Nanobody substitutions against a CRM domain-containing protein

A glutamine on a helix, flanked by glutamates, lay at the center of the site on this target, a CRM domain-containing protein from Pseudomonadota. No binder described here was made or assayed; all structures and binding effects are predictions.

Target sequence: MNPIEKKKLKAQAHPLKPVVMIGQSGLTPAVLKEINVALDAHELIKVKIRAERDERTVISEQICTETQAELVQSVGQVAVIYRKNPKK

Starting nanobody (VHH): EVQLVESGGGVVQPGGSLRLSCVASRITRIILLMAWYRQTPGNQRDWLATINTKGLTAYADSVKGRFTVSRDNAKNTVYLQMNSLRPEDTALYYCRDGYDGYWGQGTLVTVSS

Predicted starting complex, target first:
Amino acid sequence: MNPIEKKKLKAQAHPLKPVVMIGQSGLTPAVLKEINVALDAHELIKVKIRAERDERTVISEQICTETQAELVQSVGQVAVIYRKNPKK
Amino acid sequence: EVQLVESGGGVVQPGGSLRLSCVASRITRIILLMAWYRQTPGNQRDWLATINTKGLTAYADSVKGRFTVSRDNAKNTVYLQMNSLRPEDTALYYCRDGYDGYWGQGTLVTVSS
Repeated sequence: MNPIEKKKLKAQAHPLKPVVMIGQSGLTPAVLKEINVALDAHELIKVKIRAERDERTVISEQICTETQAELVQSVGQVAVIYRKNPKK
Repeated sequence: EVQLVESGGGVVQPGGSLRLSCVASRITRIILLMAWYRQTPGNQRDWLATINTKGLTAYADSVKGRFTVSRDNAKNTVYLQMNSLRPEDTALYYCRDGYDGYWGQGTLVTVSS
């Protein structure tokens, strides 16, 4: 993803609310399925990760690896991720 | 069902070292996230460290620089190397499978002179 594209996605993400929350259960198969469904439907989503800052980085990297999504930005407990749905 | 078994706990003097192991069995896929926690009587489990499949790690401030988490994906095993142990590190240590939320049974570490 180039910097111009990333800047556009950051702007588009600004008004969005988190659609998925990761709590004490961690990154489960159910959570991954929910993320994949949301990415297919919306392409650009916010995921709230209730963990310490450094752990959030480890978790968000794993999310992007598993879902083939790109990390657009991290602000507080929120990771903004993007995956284009070619069937749209 | 995933089964997690911790081992390597024991009694050690202050300043000593221990290496904990967590072996995962009954799994059909690689464990994505593994975390170490510890618990003292009457308290909640405290997060210590997390490692993902690419070896990216994070640590709680209380153990940063003293503890190192590592993994061997071929053996479905995660390790916690604990150095410079202190009496306040005395606790029951658990590993957790962050992918499915499973816990191990715990292994006891006692740091006393």

Numbering is sequential along each chain and follows no antibody scheme. At the start, that glutamine, target Gln62, met the binder's CDR1 and CDR2, while CDR3 lay along target Gln24 to Leu32. Each mutant was built on, and compared with, the best design so far, called the baseline.

The first mutant combined L32P in CDR1 with L56R in CDR2. Binder Leu32 had rested against target Gln62 and Glu66, and Leu56 against target Thr57, Val58 and Glu61. The pair was predicted to bind tighter and became the baseline. Both new residues kept those contacts, and Arg56 took over binder Lys54's salt bridge to Glu61. Charge pairing or a stiffer loop may have helped, but neither substitution was isolated.

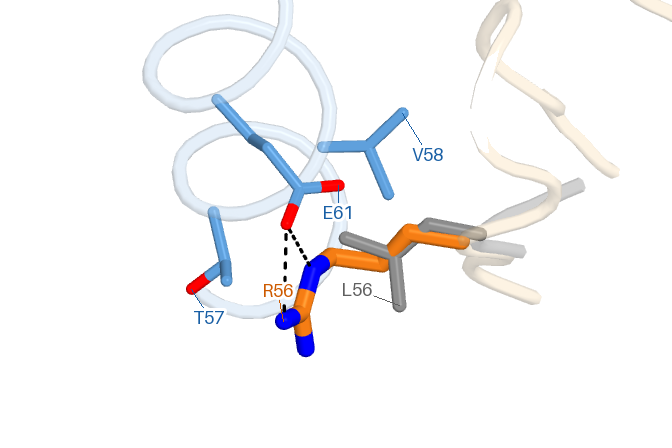
L56R, with the old side chain gray, the new one orange, and target Thr57, Val58 and Glu61 blue. The close-ups each come from a single predicted structure, whose polar contacts are dashed; the description keeps to bonds found in a majority of the models.

G98L replaced a CDR3 glycine whose backbone hydrogen-bonded to that of target Leu27. With it introduced, predicted affinity fell. Leu98 kept the bond and added no contact, so its hydrophobic bulk may have gone unused.

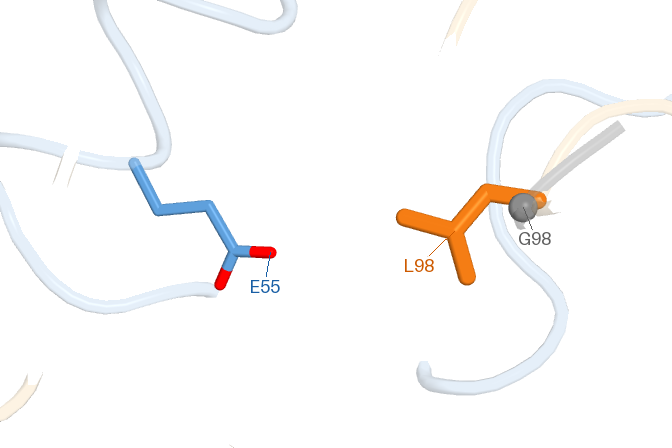
G98L beside target Glu55.

T53I changed a CDR2 threonine that lay against target Gln62 and hydrogen-bonded to it through both backbone and side chain. The change was modelled as strongly affinity-reducing. Ile53 retained all but the side-chain bond, suggesting that the hydroxyl mattered. Binder Tyr99 also lost touch with target Pro29.

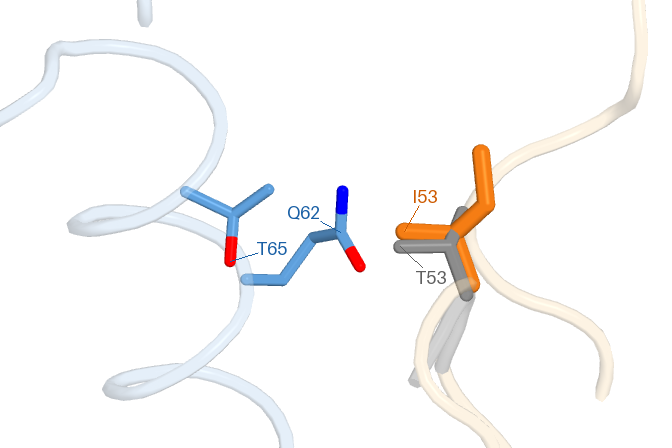
T53I with target Gln62 and Thr65.

A58D and R96L came together. In CDR2, Ala58 had touched target Asp54 and Glu55; in CDR3, Arg96 had hydrogen-bonded to the backbone of target Gln24. Binding was predicted to be far looser, and the binder could not be placed reliably. An aspartate beside two acidic residues would plausibly be repelled, though losing the arginine could also have contributed.

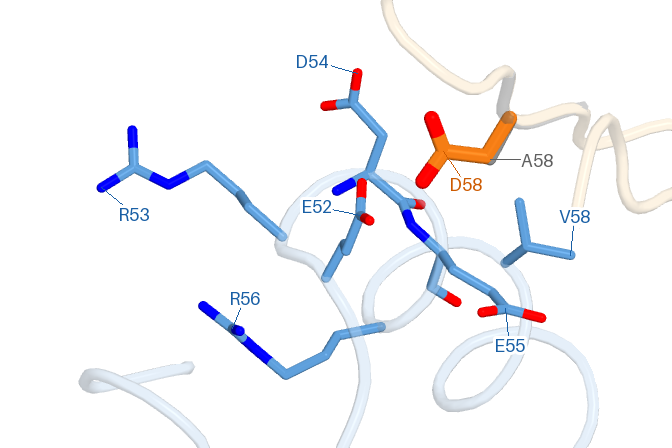
A58D laid onto the earlier pose, near target Asp54, Glu55 and Val58.

P32S and T53G altered the proline touching target Gln62 and Glu66 and the threonine bonded to Gln62. With both introduced, computed affinity fell sharply. Ser32 hydrogen-bonded to Glu66 but lost the proline's packing, and Gly53 kept only the backbone bond. Together they probably left Gln62 poorly held.

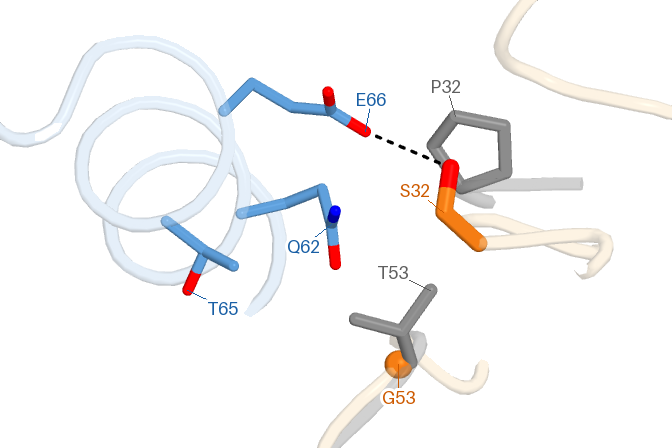
T53G and P32S with target Gln62, Thr65 and Glu66.

R29S replaced a CDR1 arginine that formed a salt bridge with target Glu66 in the baseline. It was predicted to reduce affinity. Ser29 made no lasting contact, presumably because a short, neutral side chain could not replace the charge pair.

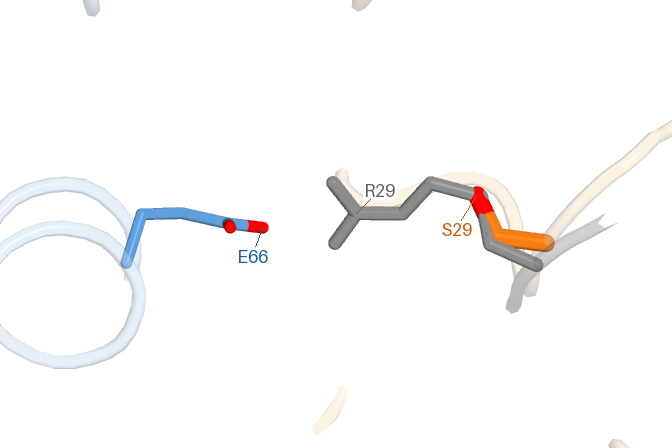
R29S with target Glu66.

T50N exchanged a CDR2 threonine that sat against target Glu55 and hydrogen-bonded to it. The mutant was expected to bind far more loosely than the baseline. Asn50 touched target Glu55 and Val58 but formed no hydrogen bond, while binder Trp47 lost contact with target Glu52, and binder Ala58 with Glu55. Although polar, the longer amide was probably badly placed to stand in for the hydroxyl.

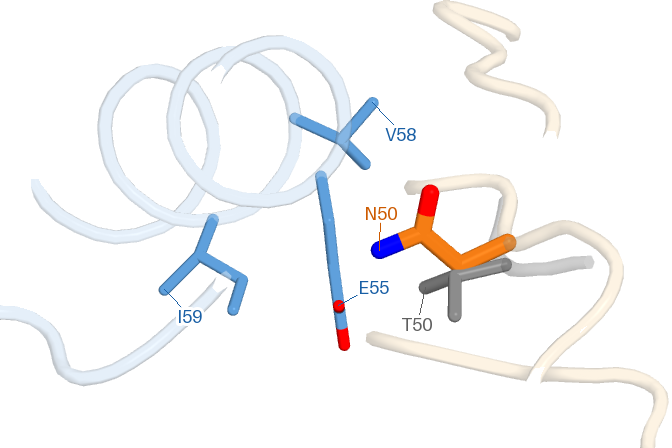
T50N with target Glu55, Val58 and Ile59.

P32A changed only the proline that met target Gln62 and Glu66. With alanine there, modelled affinity fell. Ala32 touched just Gln62, although binder Tyr99 gained a hydrogen bond to Glu66. The proline ring may have offered useful surface or restrained CDR1.

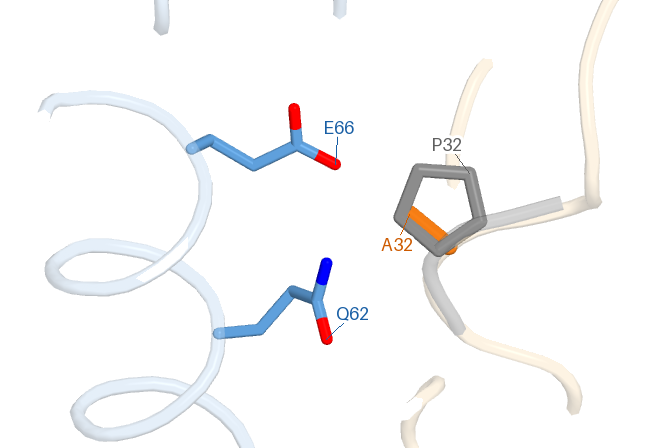
P32A with target Gln62 and Glu66.

L33I reshaped a CDR1 leucine lying against target Leu27 and Gln62. The substitution was predicted to enhance affinity and was carried forward. Ile33 touched only Gln62, binder Trp47 left target Glu52, and binder Gly98 lost its backbone bond to Leu27. These losses did not explain the gain.

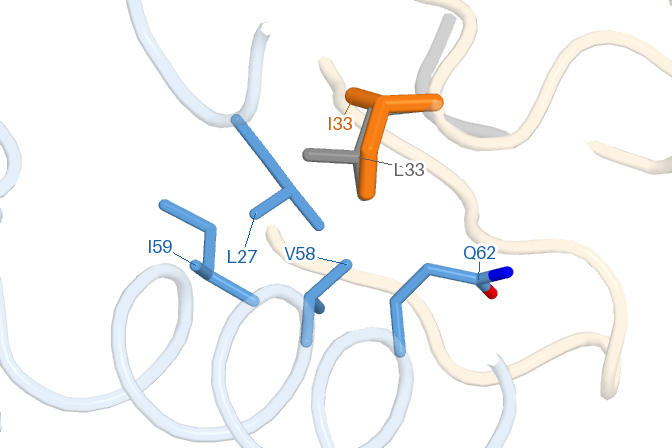
L33I among target Leu27, Val58, Ile59 and Gln62.

T53I recurred on this baseline, again replacing the threonine bonded to target Gln62. Binding was computed to be far looser. This time no dependable complex emerged, consistent with a need for the hydroxyl.

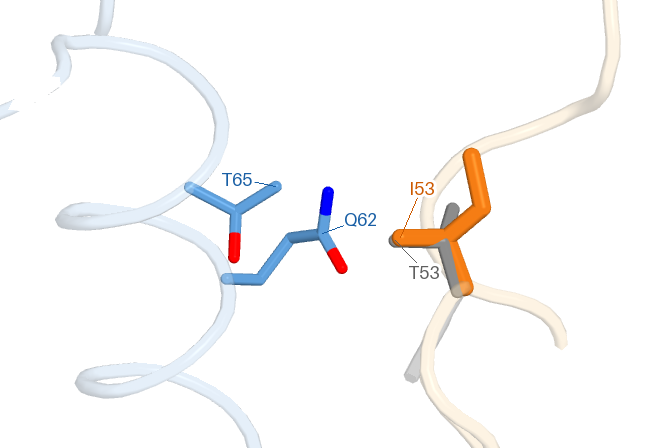
T53I near target Gln62 and Thr65.

P32K and T50M replaced the proline, now touching only target Gln62, and the threonine hydrogen-bonded to target Glu55. With the pair introduced, predicted affinity dropped steeply, and the binder's placement was uncertain. Either long side chain might have crowded the interface, and methionine lacked threonine's hydroxyl.

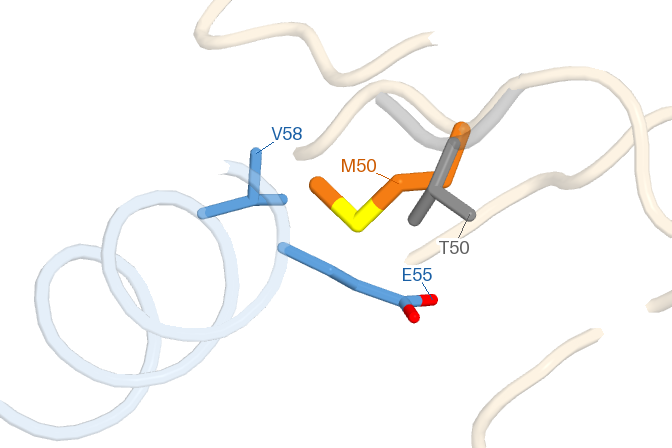
T50M superimposed on the earlier pose, with target Glu55 and Val58.

G98L was repeated, with the glycine now only grazing target Ser25 and Leu27. It was modelled as a strongly affinity-reducing change. Leu98 restored the backbone bond to Leu27, binder Arg96 bonded to the backbone of target Gln24, and binder Ile33 reached target Ile59. However, Ile33 and binder Thr53 both stopped packing against target Gln62, which may have outweighed those gains.

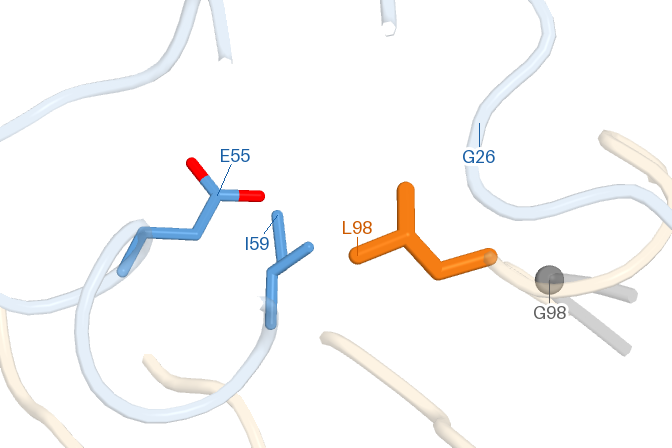
G98L with target Gly26, Glu55 and Ile59.

A58V enlarged the alanine resting on target Asp54 and Glu55. The mutant was predicted to bind far more loosely, and no reliable binding arrangement was found. Since valine is uncharged, the result suggested that size alone could be a problem here.

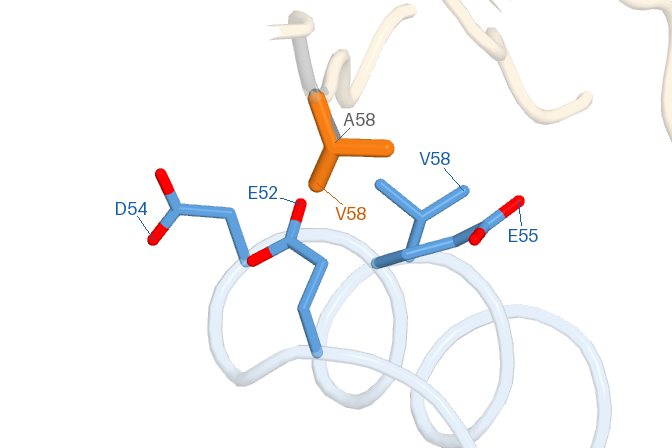
A58V laid onto the earlier pose, with target Glu52, Asp54, Glu55 and Val58.

G98N put a polar side chain on the glycine that brushed target Ser25 and Leu27. With it introduced, computed affinity rose, and the mutant became the baseline. Asn98 itself still made only slight contact, but binder Ile33 gained packing against target Ile59. The benefit may have been indirect: unlike leucine, asparagine brought that contact without costing any at target Gln62.

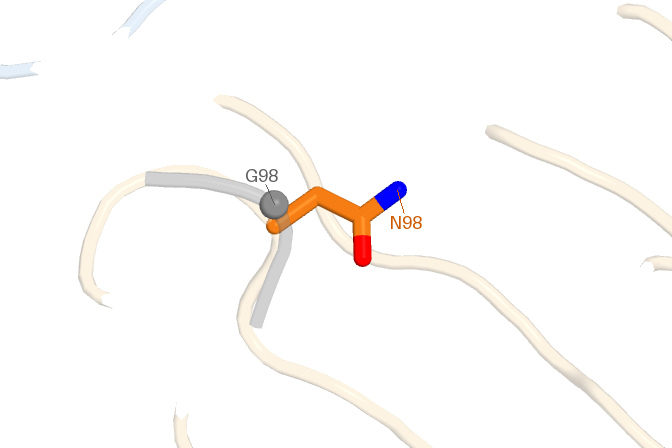
G98N, with no target residue near enough to draw.

Y99K replaced a CDR3 tyrosine spread across target Leu27, Thr28, Pro29 and Leu32. The change was predicted to reduce affinity greatly. Lys99 found no stable partner, and the binder sat differently on the target. The aromatic ring had probably anchored CDR3 on this largely nonpolar patch in a way that a flexible, charged chain could not.

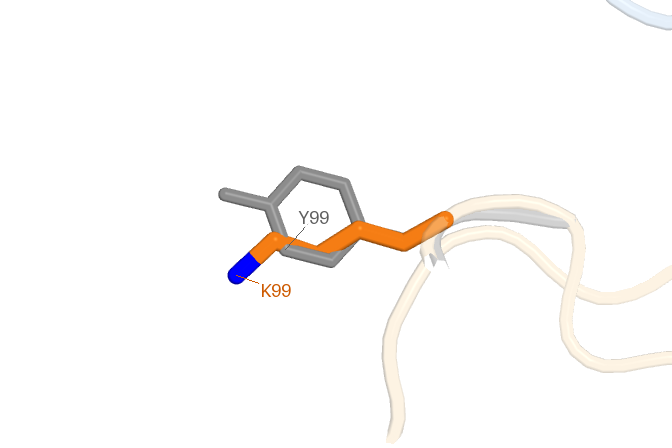
Y99K, with the old binder laid onto the new pose and no target residue near enough to draw.

T53L put leucine in place of the threonine that touched and doubly hydrogen-bonded to target Gln62. Binding was expected to be far looser than the baseline's. Leu53 kept only the backbone bond. Binder Ile33 came away from target Leu27 and Gln62, and binder Lys54 from target Glu61, although binder Pro32 and Trp47 picked up target Glu66 and Glu55, respectively. As with isoleucine and glycine, the missing hydroxyl was a likely cause.

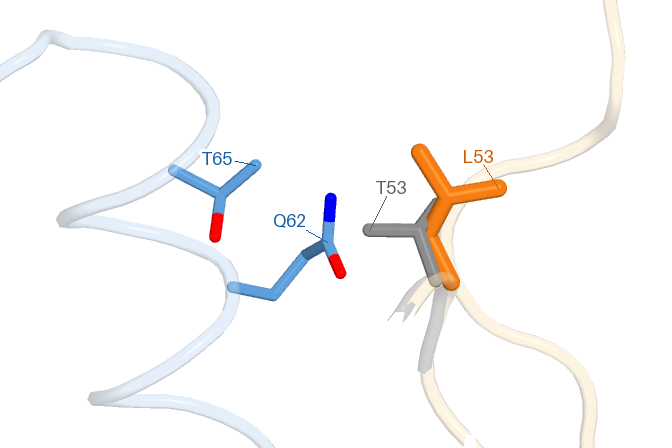
T53L with target Gln62 and Thr65.

The best design carried L32P, L33I, L56R and G98N. It was predicted to bind far better than the starting nanobody, and its interface was modelled with confidence.

Final nanobody: EVQLVESGGGVVQPGGSLRLSCVASRITRIIPIMAWYRQTPGNQRDWLATINTKGRTAYADSVKGRFTVSRDNAKNTVYLQMNSLRPEDTALYYCRDNYDGYWGQGTLVTVSS

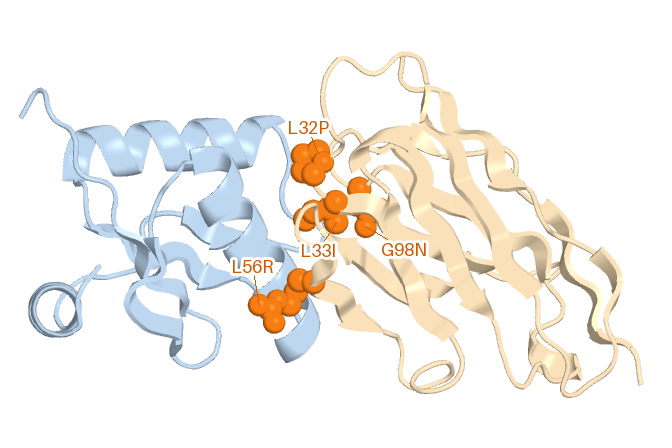
The final complex, with the target pale blue, the binder pale orange and the substituted side chains as orange spheres.

Overall, the predictions favored a binder that surrounded target Gln62, with Thr53 hydrogen-bonding to it and Pro32, Ile33 and Asn52 packed alongside. They favored matching the acidic surface around it: binder Arg29 with target Glu66, Arg56 with Glu61, framework Lys64 with Asp54, and the Thr50 hydroxyl with Glu55. In CDR3, they preferred aromatic Tyr99 on the patch from target Leu27 to Leu32, with asparagine beside it at position 98. They disfavored giving up the threonine at binder position 50 or 53, the positive charge at 29 or the rings at 32 and 99, as well as leucine at 98 and a larger or, less certainly, acidic side chain in place of Ala58.